The binder covers a patch on a bacterial PPC domain-containing DNA-binding protein that takes in the start of the chain, a charged loop with the strands beside it, and one face of a helix. The binder, a 94-residue minibinder, meets this surface mainly through its second and fourth helices.

Target sequence: MKIQQLADVEGRRSFAMVCDRGDDPVEALAAAAKRFDLSGASLTGIGAFSGVTLGFFDRIRRDYARRVIRERVEVVSLVGNVALDAGEPRVHAHVVVARYDGSALGGHLLGGTVDPTLEIMIVESPATLRRRIDPATGLALLDIDWAGS

Starting binder sequence: GLEERKEIVRELFEEDDQYELKKFANSLFEDAKEIEDEEERKEALEELKELFDFALEKADEWFEKNPDPKSDNYFQLAYAVSQVKKMKEAYYLQ

The two are predicted to dock like this:
Amino acid sequence: MKIQQLADVEGRRSFAMVCDRGDDPVEALAAAAKRFDLSGASLTGIGAFSGVTLGFFDRIRRDYARRVIRERVEVVSLVGNVALDAGEPRVHAHVVVARYDGSALGGHLLGGTVDPTLEIMIVESPATLRRRIDPATGLALLDIDWAGS
Amino acid sequence: GLEERKEIVRELFEEDDQYELKKFANSLFEDAKEIEDEEERKEALEELKELFDFALEKADEWFEKNPDPKSDNYFQLAYAVSQVKKMKEAYYLQ
């Protein structure tokens, strides 16, 4: 993968990131978030995968039900954010992917294999975003009431 | 073959092109996984493991010469090394 800072407007940075064939988008985004110390960002992207694992949160199991797609798909959308979870950047992204016949599937992005490319815009939040473990689900949910304390 | 691929790795380090090193490693790993015959796939992955061991050795030498962790080339190689190690782990369990 390559990543380039595009702008810095009053401490709010923006980046373009390109994943290559064989890159995992979750791992690539996590590496980028750590590299640039992202404490809050929005993510958008388009591209293609040769394989992808989607998650759907199962409230009874308190875990993701997984769907593995082992075919070439178009990434119609990747949307997500970066926020701090116990002081470390955490990527949370969802995708919609389309098969050759145009049918679409979506879910939580658990992992994938880029082929031939995935293009991601990263826009830094003006403020730190934080996650807090929700006791009811066990998920690290975005906590916007965190006033820097 | 393996010796030609080692030479490509060596040249990518000489050209200071850690981004292309990662793409080369990814391409070889993805191609090997697509081999349908199980025994051929195992042999290809085992040969690739030797190439990756060579690449990791060259990476260690590079880091000793280039200790600035803030440089883009350092970041690219550190990312490539982490991914090569994961690829080795993945096919060892197959």
């Amino acid at each position: 993968m390559k990543i380039q800072q595009l702008a810095d407007v009053e401490g709010r940075r923006s980046f373009a990131m390109v994943c290559d064939r064989g890159d995992d988008p979750v791992e690539a985004l996590a590496a980028a978030a750590k590299r640039f110390d992202l404490s809050g960002a929005s993510l958008t992207g388009i591209g293609a995968f040769s394989g992808v694992t989607l998650g759907f949160f199962d409230r009874i199991r308190r875990d993701y039900a997984r769907r593995v797609i082992r075919e070439r798909v178009e990434v119609v959308s990747l949307v997500g954010n970066v926020a701090l979870d116990a002081g470390e950047p955490r990527v949370h992204a969802h995708v919609v992917v389309a098969r050759y016949d145009g049918s679409a599937l979506g879910g939580h992005l658990l992992g994938g294999t880029v082929d031939p490319t995935l293009e991601i815009m990263i826009v830094e939040s003006p403020a730190t975003l934080r996650r807090r473990i929700d006791p009811a689900t066990g998920l690290a949910l975005l906590d916007i009431d965190w006033a820097g304390s | 073959g393996l010796e030609e691929r080692k030479e490509i790795v060596r040249e990518l380090f000489e050209e200071d092109d850690q981004y292309e090193l990662k793409k080369f490693a990814n391409s070889l790993f993805e191609d090997a996984k697509e081999i349908e015959d199980e025994e051929e796939r195992k042999e290809a992955l085992e040969e690739l493991k030797e190439l990756f061991d060579f690449a990791l050795e060259k990476a260690d030498e590079w880091f000793e010469k280039n200790p600035d962790p803030k440089s883009d080339n350092y970041f690219q190689l550190a990312y490539a090394v982490s991914q090569v190690k994961k690829m080795k782990e993945a096919y060892y369990l197959q």

All structures and outcomes here are computed, with each verdict resting on a modelled interface and not on an experiment.

## Variant 1: positions 27 and 83

With aspartate in place of binder Ser27 and arginine in place of Gln83, predicted affinity is much higher. Ser27 only grazes target Arg21, whereas Asp27 forms a salt bridge with it. Arg83 turns a hydrogen bond to target Glu27 into a salt bridge and also reaches the backbone of target Gly22. Both mutations supply a complementary charge, though this variant cannot divide the credit. It becomes the running best.

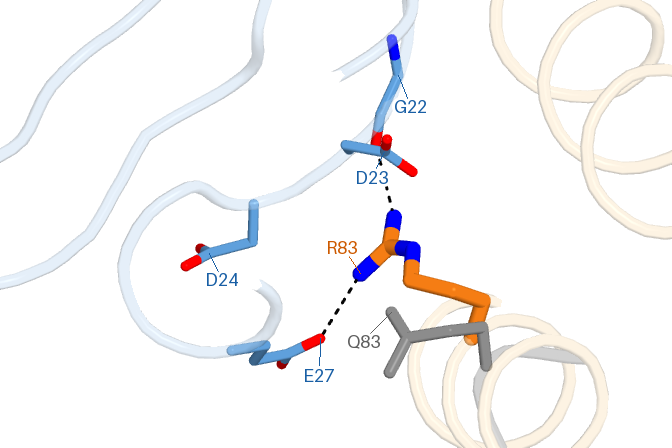
Arginine in place of Gln83 near target Gly22, Asp23, Asp24 and Glu27, with the old side chain gray, the new one orange and target residues blue. Dashes in these pictures mark polar contacts in a single prediction; some don't hold up in repeat predictions, and the text doesn't count them.

## Variant 2: position 83

Lysine in place of Arg83 makes the modelled interaction much weaker. The hydrogen bond to the target Gly22 backbone survives, but the salt bridge with target Glu27 goes. Arginine's longer, forked side chain probably serves both partners more easily. Arg83 stays.

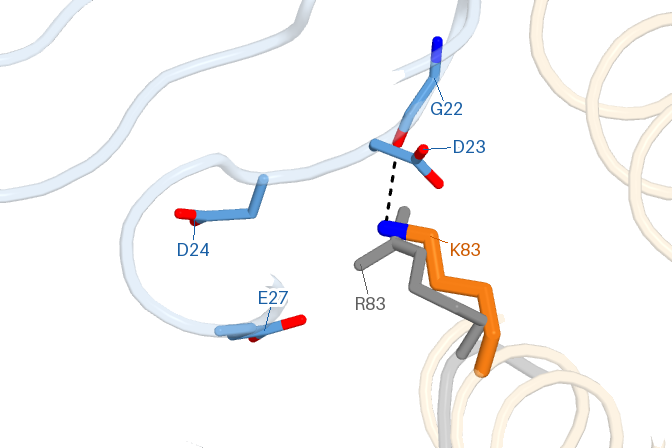
Lysine in place of Arg83, with target Gly22, Asp23, Asp24 and Glu27.

## Variant 3: position 30

Tyrosine in place of Glu30 is predicted to impair binding. The ring still rests against target Arg21 and Gly22 and adds Thr113, but binder Asn26, a helical turn away, loses its side contacts with Gly22 and Asp23. The bulky ring may unsettle its neighbour. The mutation is dropped.

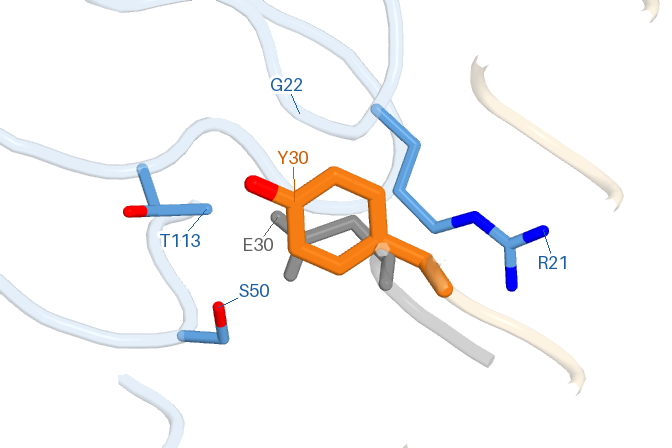
Tyrosine in place of Glu30, with target Arg21, Gly22, Ser50 and Thr113.

## Variant 4: positions 26 and 86

Tyrosine in place of Asn26, with asparagine in place of Lys86, is far inferior by the score. In the running best, Asn26 lies against target Gly22 and hydrogen-bonds to the Arg21 backbone and to Asp23, while Lys86 touches target Glu27. The variant cannot be placed reliably on the target, so its new contacts are unknown. Crowding at the loop is one possible cause. Neither mutation is kept.

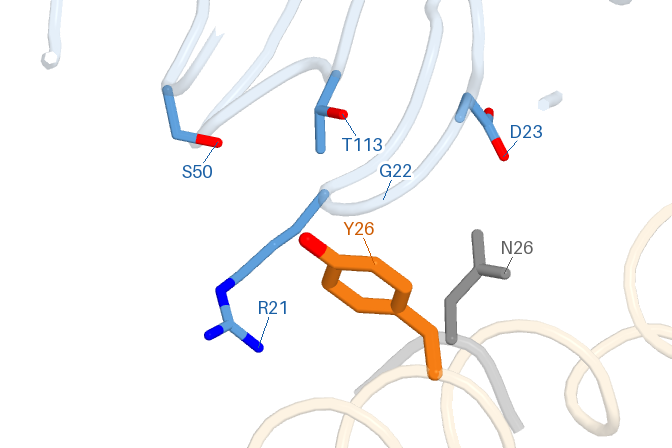
Tyrosine in place of Asn26, with target Arg21, Gly22, Asp23, Ser50 and Thr113.

## Variant 5: position 19

Predicted affinity is lower with glutamate in place of Tyr19. The tyrosine lies across target Met1, Lys2 and Asp20 and hydrogen-bonds to Asp20, while glutamate touches only Lys2. Losing the ring's broad coverage is the likely cost, and Tyr19 remains.

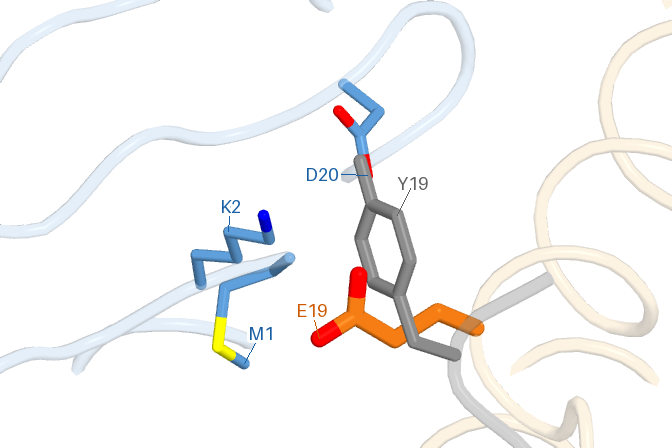
Glutamate in place of Tyr19, with target Met1, Lys2 and Asp20.

## Variant 6: position 18

Phenylalanine in place of Gln18 is predicted to improve binding. Neither side chain makes lasting contact with the target. Elsewhere, binder Lys22 settles against target Asp23 and binder Ser82 gains a hydrogen bond to target Glu27. Any effect seems indirect, and the contacts do not show how it arises. Phe18 joins the running best.

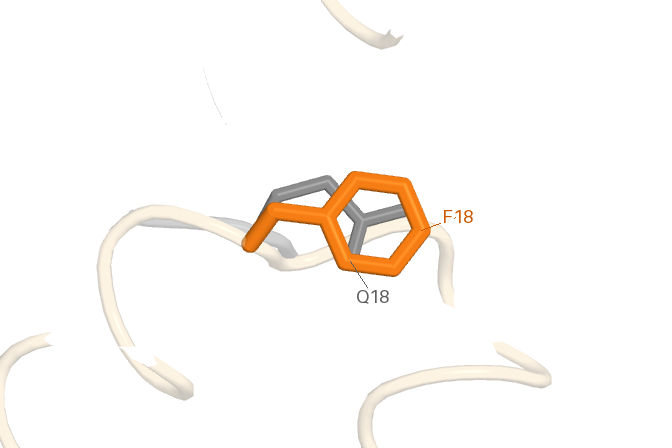
Phenylalanine in place of Gln18, with no target residue close enough to be drawn.

## Variant 7: position 75

The modelled interaction gets much weaker with glutamate in place of Phe75. The phenyl ring nestles among target Met1, Ala31 and Arg35. Glutamate keeps only the Arg35 contact, without forming a salt bridge, and the backbone hydrogen bond from binder Lys70 to Arg35 disappears. This site appears to need nonpolar surface despite the nearby positive charge. Phe75 is retained.

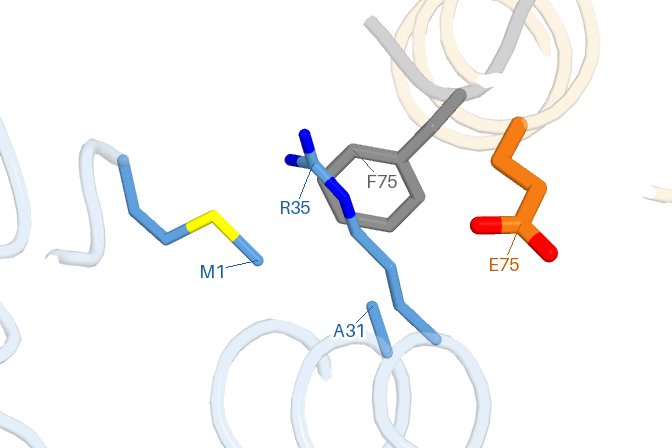
Glutamate in place of Phe75, with target Met1, Ala31 and Arg35.

## Variant 8: position 27

Glutamine in place of binder Asp27 is inferior by the score. The salt bridge with target Arg21 gives way to a glancing contact, which suggests that a neutral polar group cannot stand in for the negative charge. Asp27 stays.

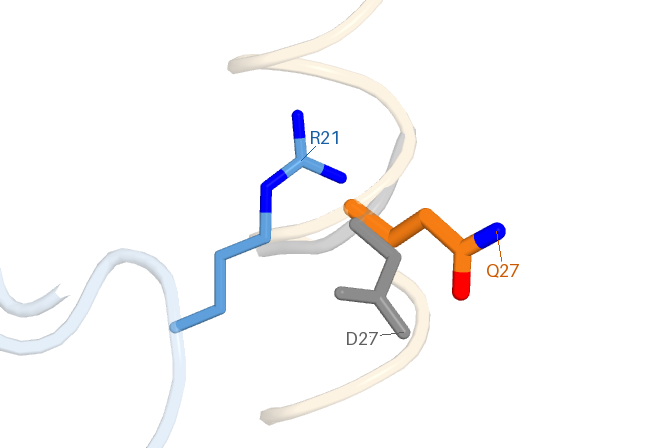
Glutamine in place of Asp27, beside target Arg21.

## Variant 9: positions 27 and 70

With phenylalanine in place of binder Asp27 and glutamate in place of Lys70, predicted affinity is lower. Phe27 leans on target Arg21 but cannot pair with its charge. Position 70 keeps its hydrogen bond to target Arg35, which uses the binder backbone. The lost salt bridge is the likelier cause, and the running best is unchanged.

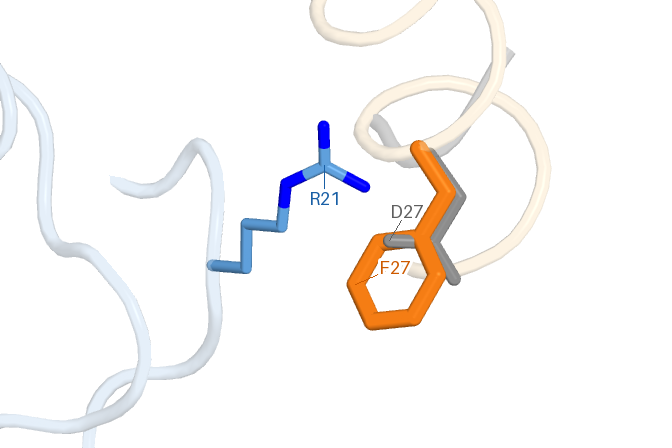
Phenylalanine in place of Asp27, beside target Arg21.

## Variant 10: positions 82 and 83

Proline in place of Ser82 and asparagine in place of Arg83 together weaken the modelled interaction. Pro82 loses serine's hydrogen bond to target Glu27, and the short Asn83 gives up both the Glu27 salt bridge and the bond to target Gly22. Binder Lys86 now pairs with Glu27, apparently without making up the loss. Proline may also strain the fourth helix. Both mutations are discarded.

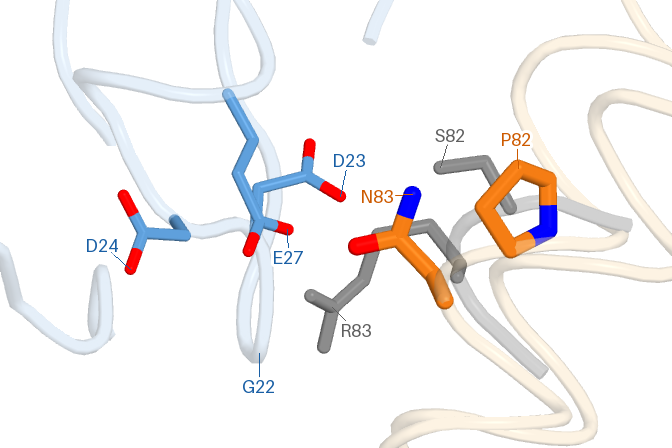
Proline in place of Ser82 and asparagine in place of Arg83, with target Gly22, Asp23, Asp24 and Glu27.

## Variant 11: positions 26 and 31

Glutamine in place of Asn26, with proline in place of Asp31, is predicted to impair binding severely. Gln26 reproduces the asparagine's contacts with the target loop. Pro31, however, loses the salt bridge to target Arg21, and binder Asp27 and Glu34 lose theirs too. This points to proline distorting the second helix, although it is not tested alone. The running best stands.

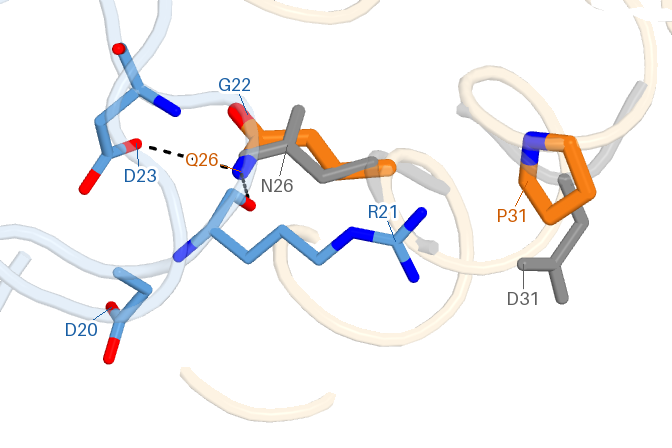
Glutamine in place of Asn26 and proline in place of Asp31, with target Asp20, Arg21, Gly22 and Asp23.

## Variant 12: positions 30 and 90

Leucine in place of Glu30, with proline in place of Ala90, is superior by the score. Glu30 touches target Arg21 and Gly22 without a salt bridge, whereas Leu30 fits against Arg21 and Thr113. Unlike tyrosine here, it leaves the contacts of binder Asn26 intact, so a compact nonpolar side chain may suit the space. Position 90 lies in a loop and has no persistent target contact either way, but its contribution cannot be excluded. Both mutations enter the running best, even though binder Ser82 loses its hydrogen bond.

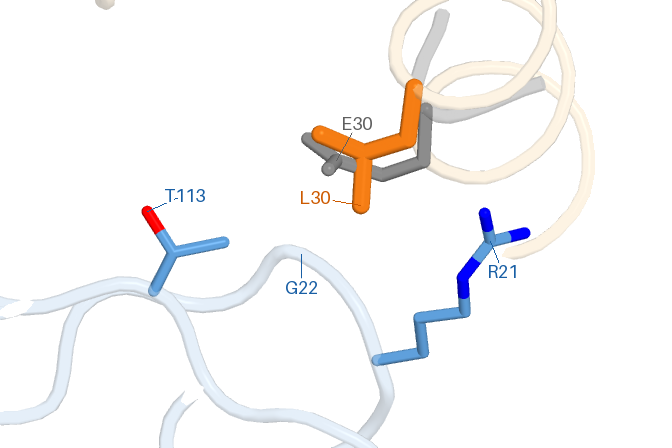
Leucine in place of Glu30, with target Arg21, Gly22 and Thr113.

## Variant 13: positions 34 and 92

Predicted affinity is much lower with asparagine in place of Glu34 and arginine in place of Tyr92. The shorter, neutral Asn34 hardly reaches target Arg21, so that salt bridge is gone. Position 92 makes no regular target contact before or after, leaving position 34 the more visible explanation. Neither mutation is carried forward.

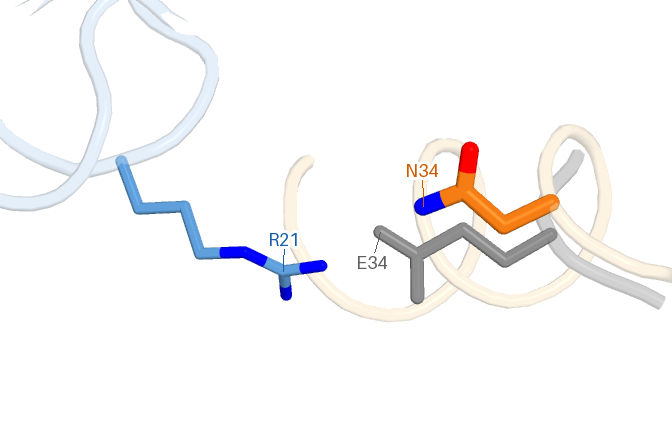
Asparagine in place of Glu34, beside target Arg21.

## Variant 14: positions 34 and 83

Aspartate in place of Glu34 and lysine in place of Arg83 leave the design far inferior by the score. Both preserve charge, yet Asp34 seems too short to bridge to target Arg21. Lys83 this time keeps both the Gly22 bond and the Glu27 salt bridge on the target, while binder Lys22 and Asn26 lose contacts with target Asp23. Since lysine alone is already costly, the drop cannot be assigned to Asp34. Glu34 and Arg83 remain.

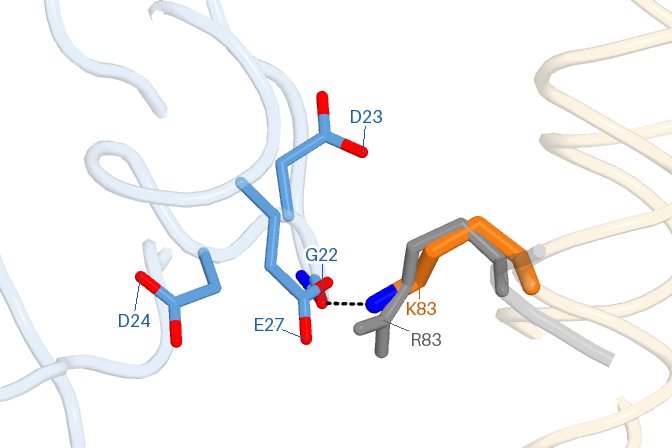
Lysine in place of Arg83, with target Gly22, Asp23, Asp24 and Glu27.

## Variant 15: position 26

Phenylalanine in place of Asn26 greatly weakens the modelled interaction. The ring contacts target Arg21, Gly22 and Thr113 but cannot make asparagine's hydrogen bonds, and binder Lys22 loses its hold on target Asp20 and Asp23. New contacts around the target helix do not compensate. Together with the tyrosine variant, this suggests the loop accommodates large rings poorly here. Asn26 is kept.

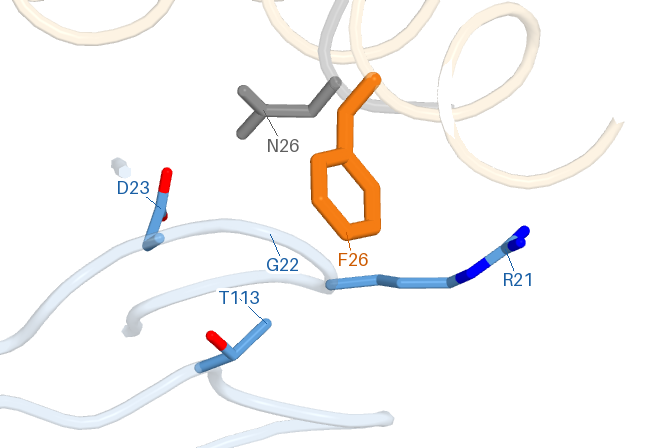
Phenylalanine in place of Asn26, with target Arg21, Gly22, Asp23 and Thr113.

## Variant 16: positions 19 and 27

With lysine in place of Tyr19 and methionine in place of binder Asp27, predicted affinity is far lower. Like glutamate earlier, Lys19 touches only target Lys2, and Met27 merely brushes target Arg21. Binder Lys23 also ends up near the like charge of Lys2. Both mutations probably contribute, and neither is adopted.

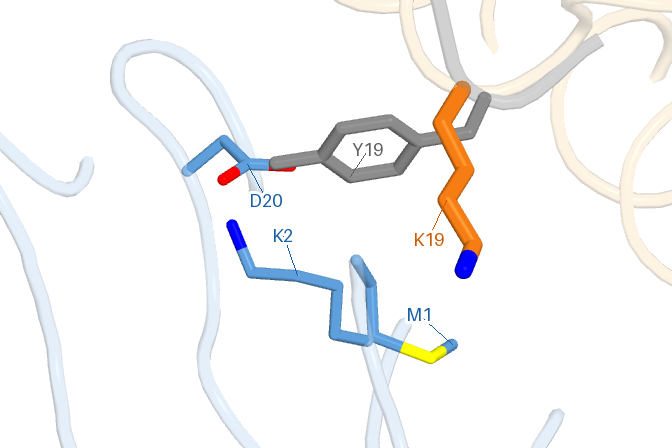
Lysine in place of Tyr19, with target Met1, Lys2 and Asp20.

## What the predictions favor

The overall best is variant 12, which differs from the start by Phe18, Asp27, Leu30, Arg83 and Pro90. Its interface is modelled with confidence, and its predicted affinity is much higher than that of the starting design.

Final binder sequence: GLEERKEIVRELFEEDDFYELKKFANDLFLDAKEIEDEEERKEALEELKELFDFALEKADEWFEKNPDPKSDNYFQLAYAVSRVKKMKEPYYLQ

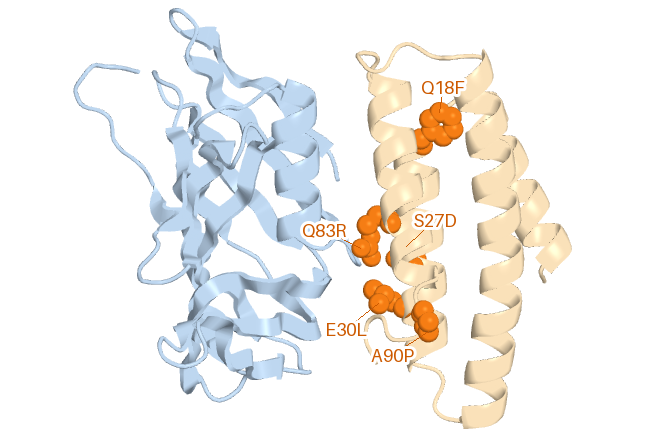
The final complex, with the target pale blue, the binder pale orange and side chains that differ from the start as orange spheres.

The predictions favor surrounding target Arg21 with acidic side chains of the right reach: binder Asp27, Asp31 and Glu34. The acidic parts of the target suit binder Lys22, facing Asp20 and Asp23, and an arginine at 83 that spans the Gly22 backbone and Glu27. Position 26 appears to need a small amide that hydrogen-bonds to the loop, and position 30 a compact nonpolar group against target Thr113. Binder Tyr19, Phe75 and Tyr79 provide aromatic cover around target Met1, with the latter pair extending onto the target helix.

The modelled results argue against charged replacements at binder positions 19 and 75, large rings at 26 and 30, and neutral side chains at 27. Less directly, they also caution against shortening Glu34 or placing proline within the contacting helices. Even a swap that preserves charge, such as lysine for Arg83, can carry a large predicted cost.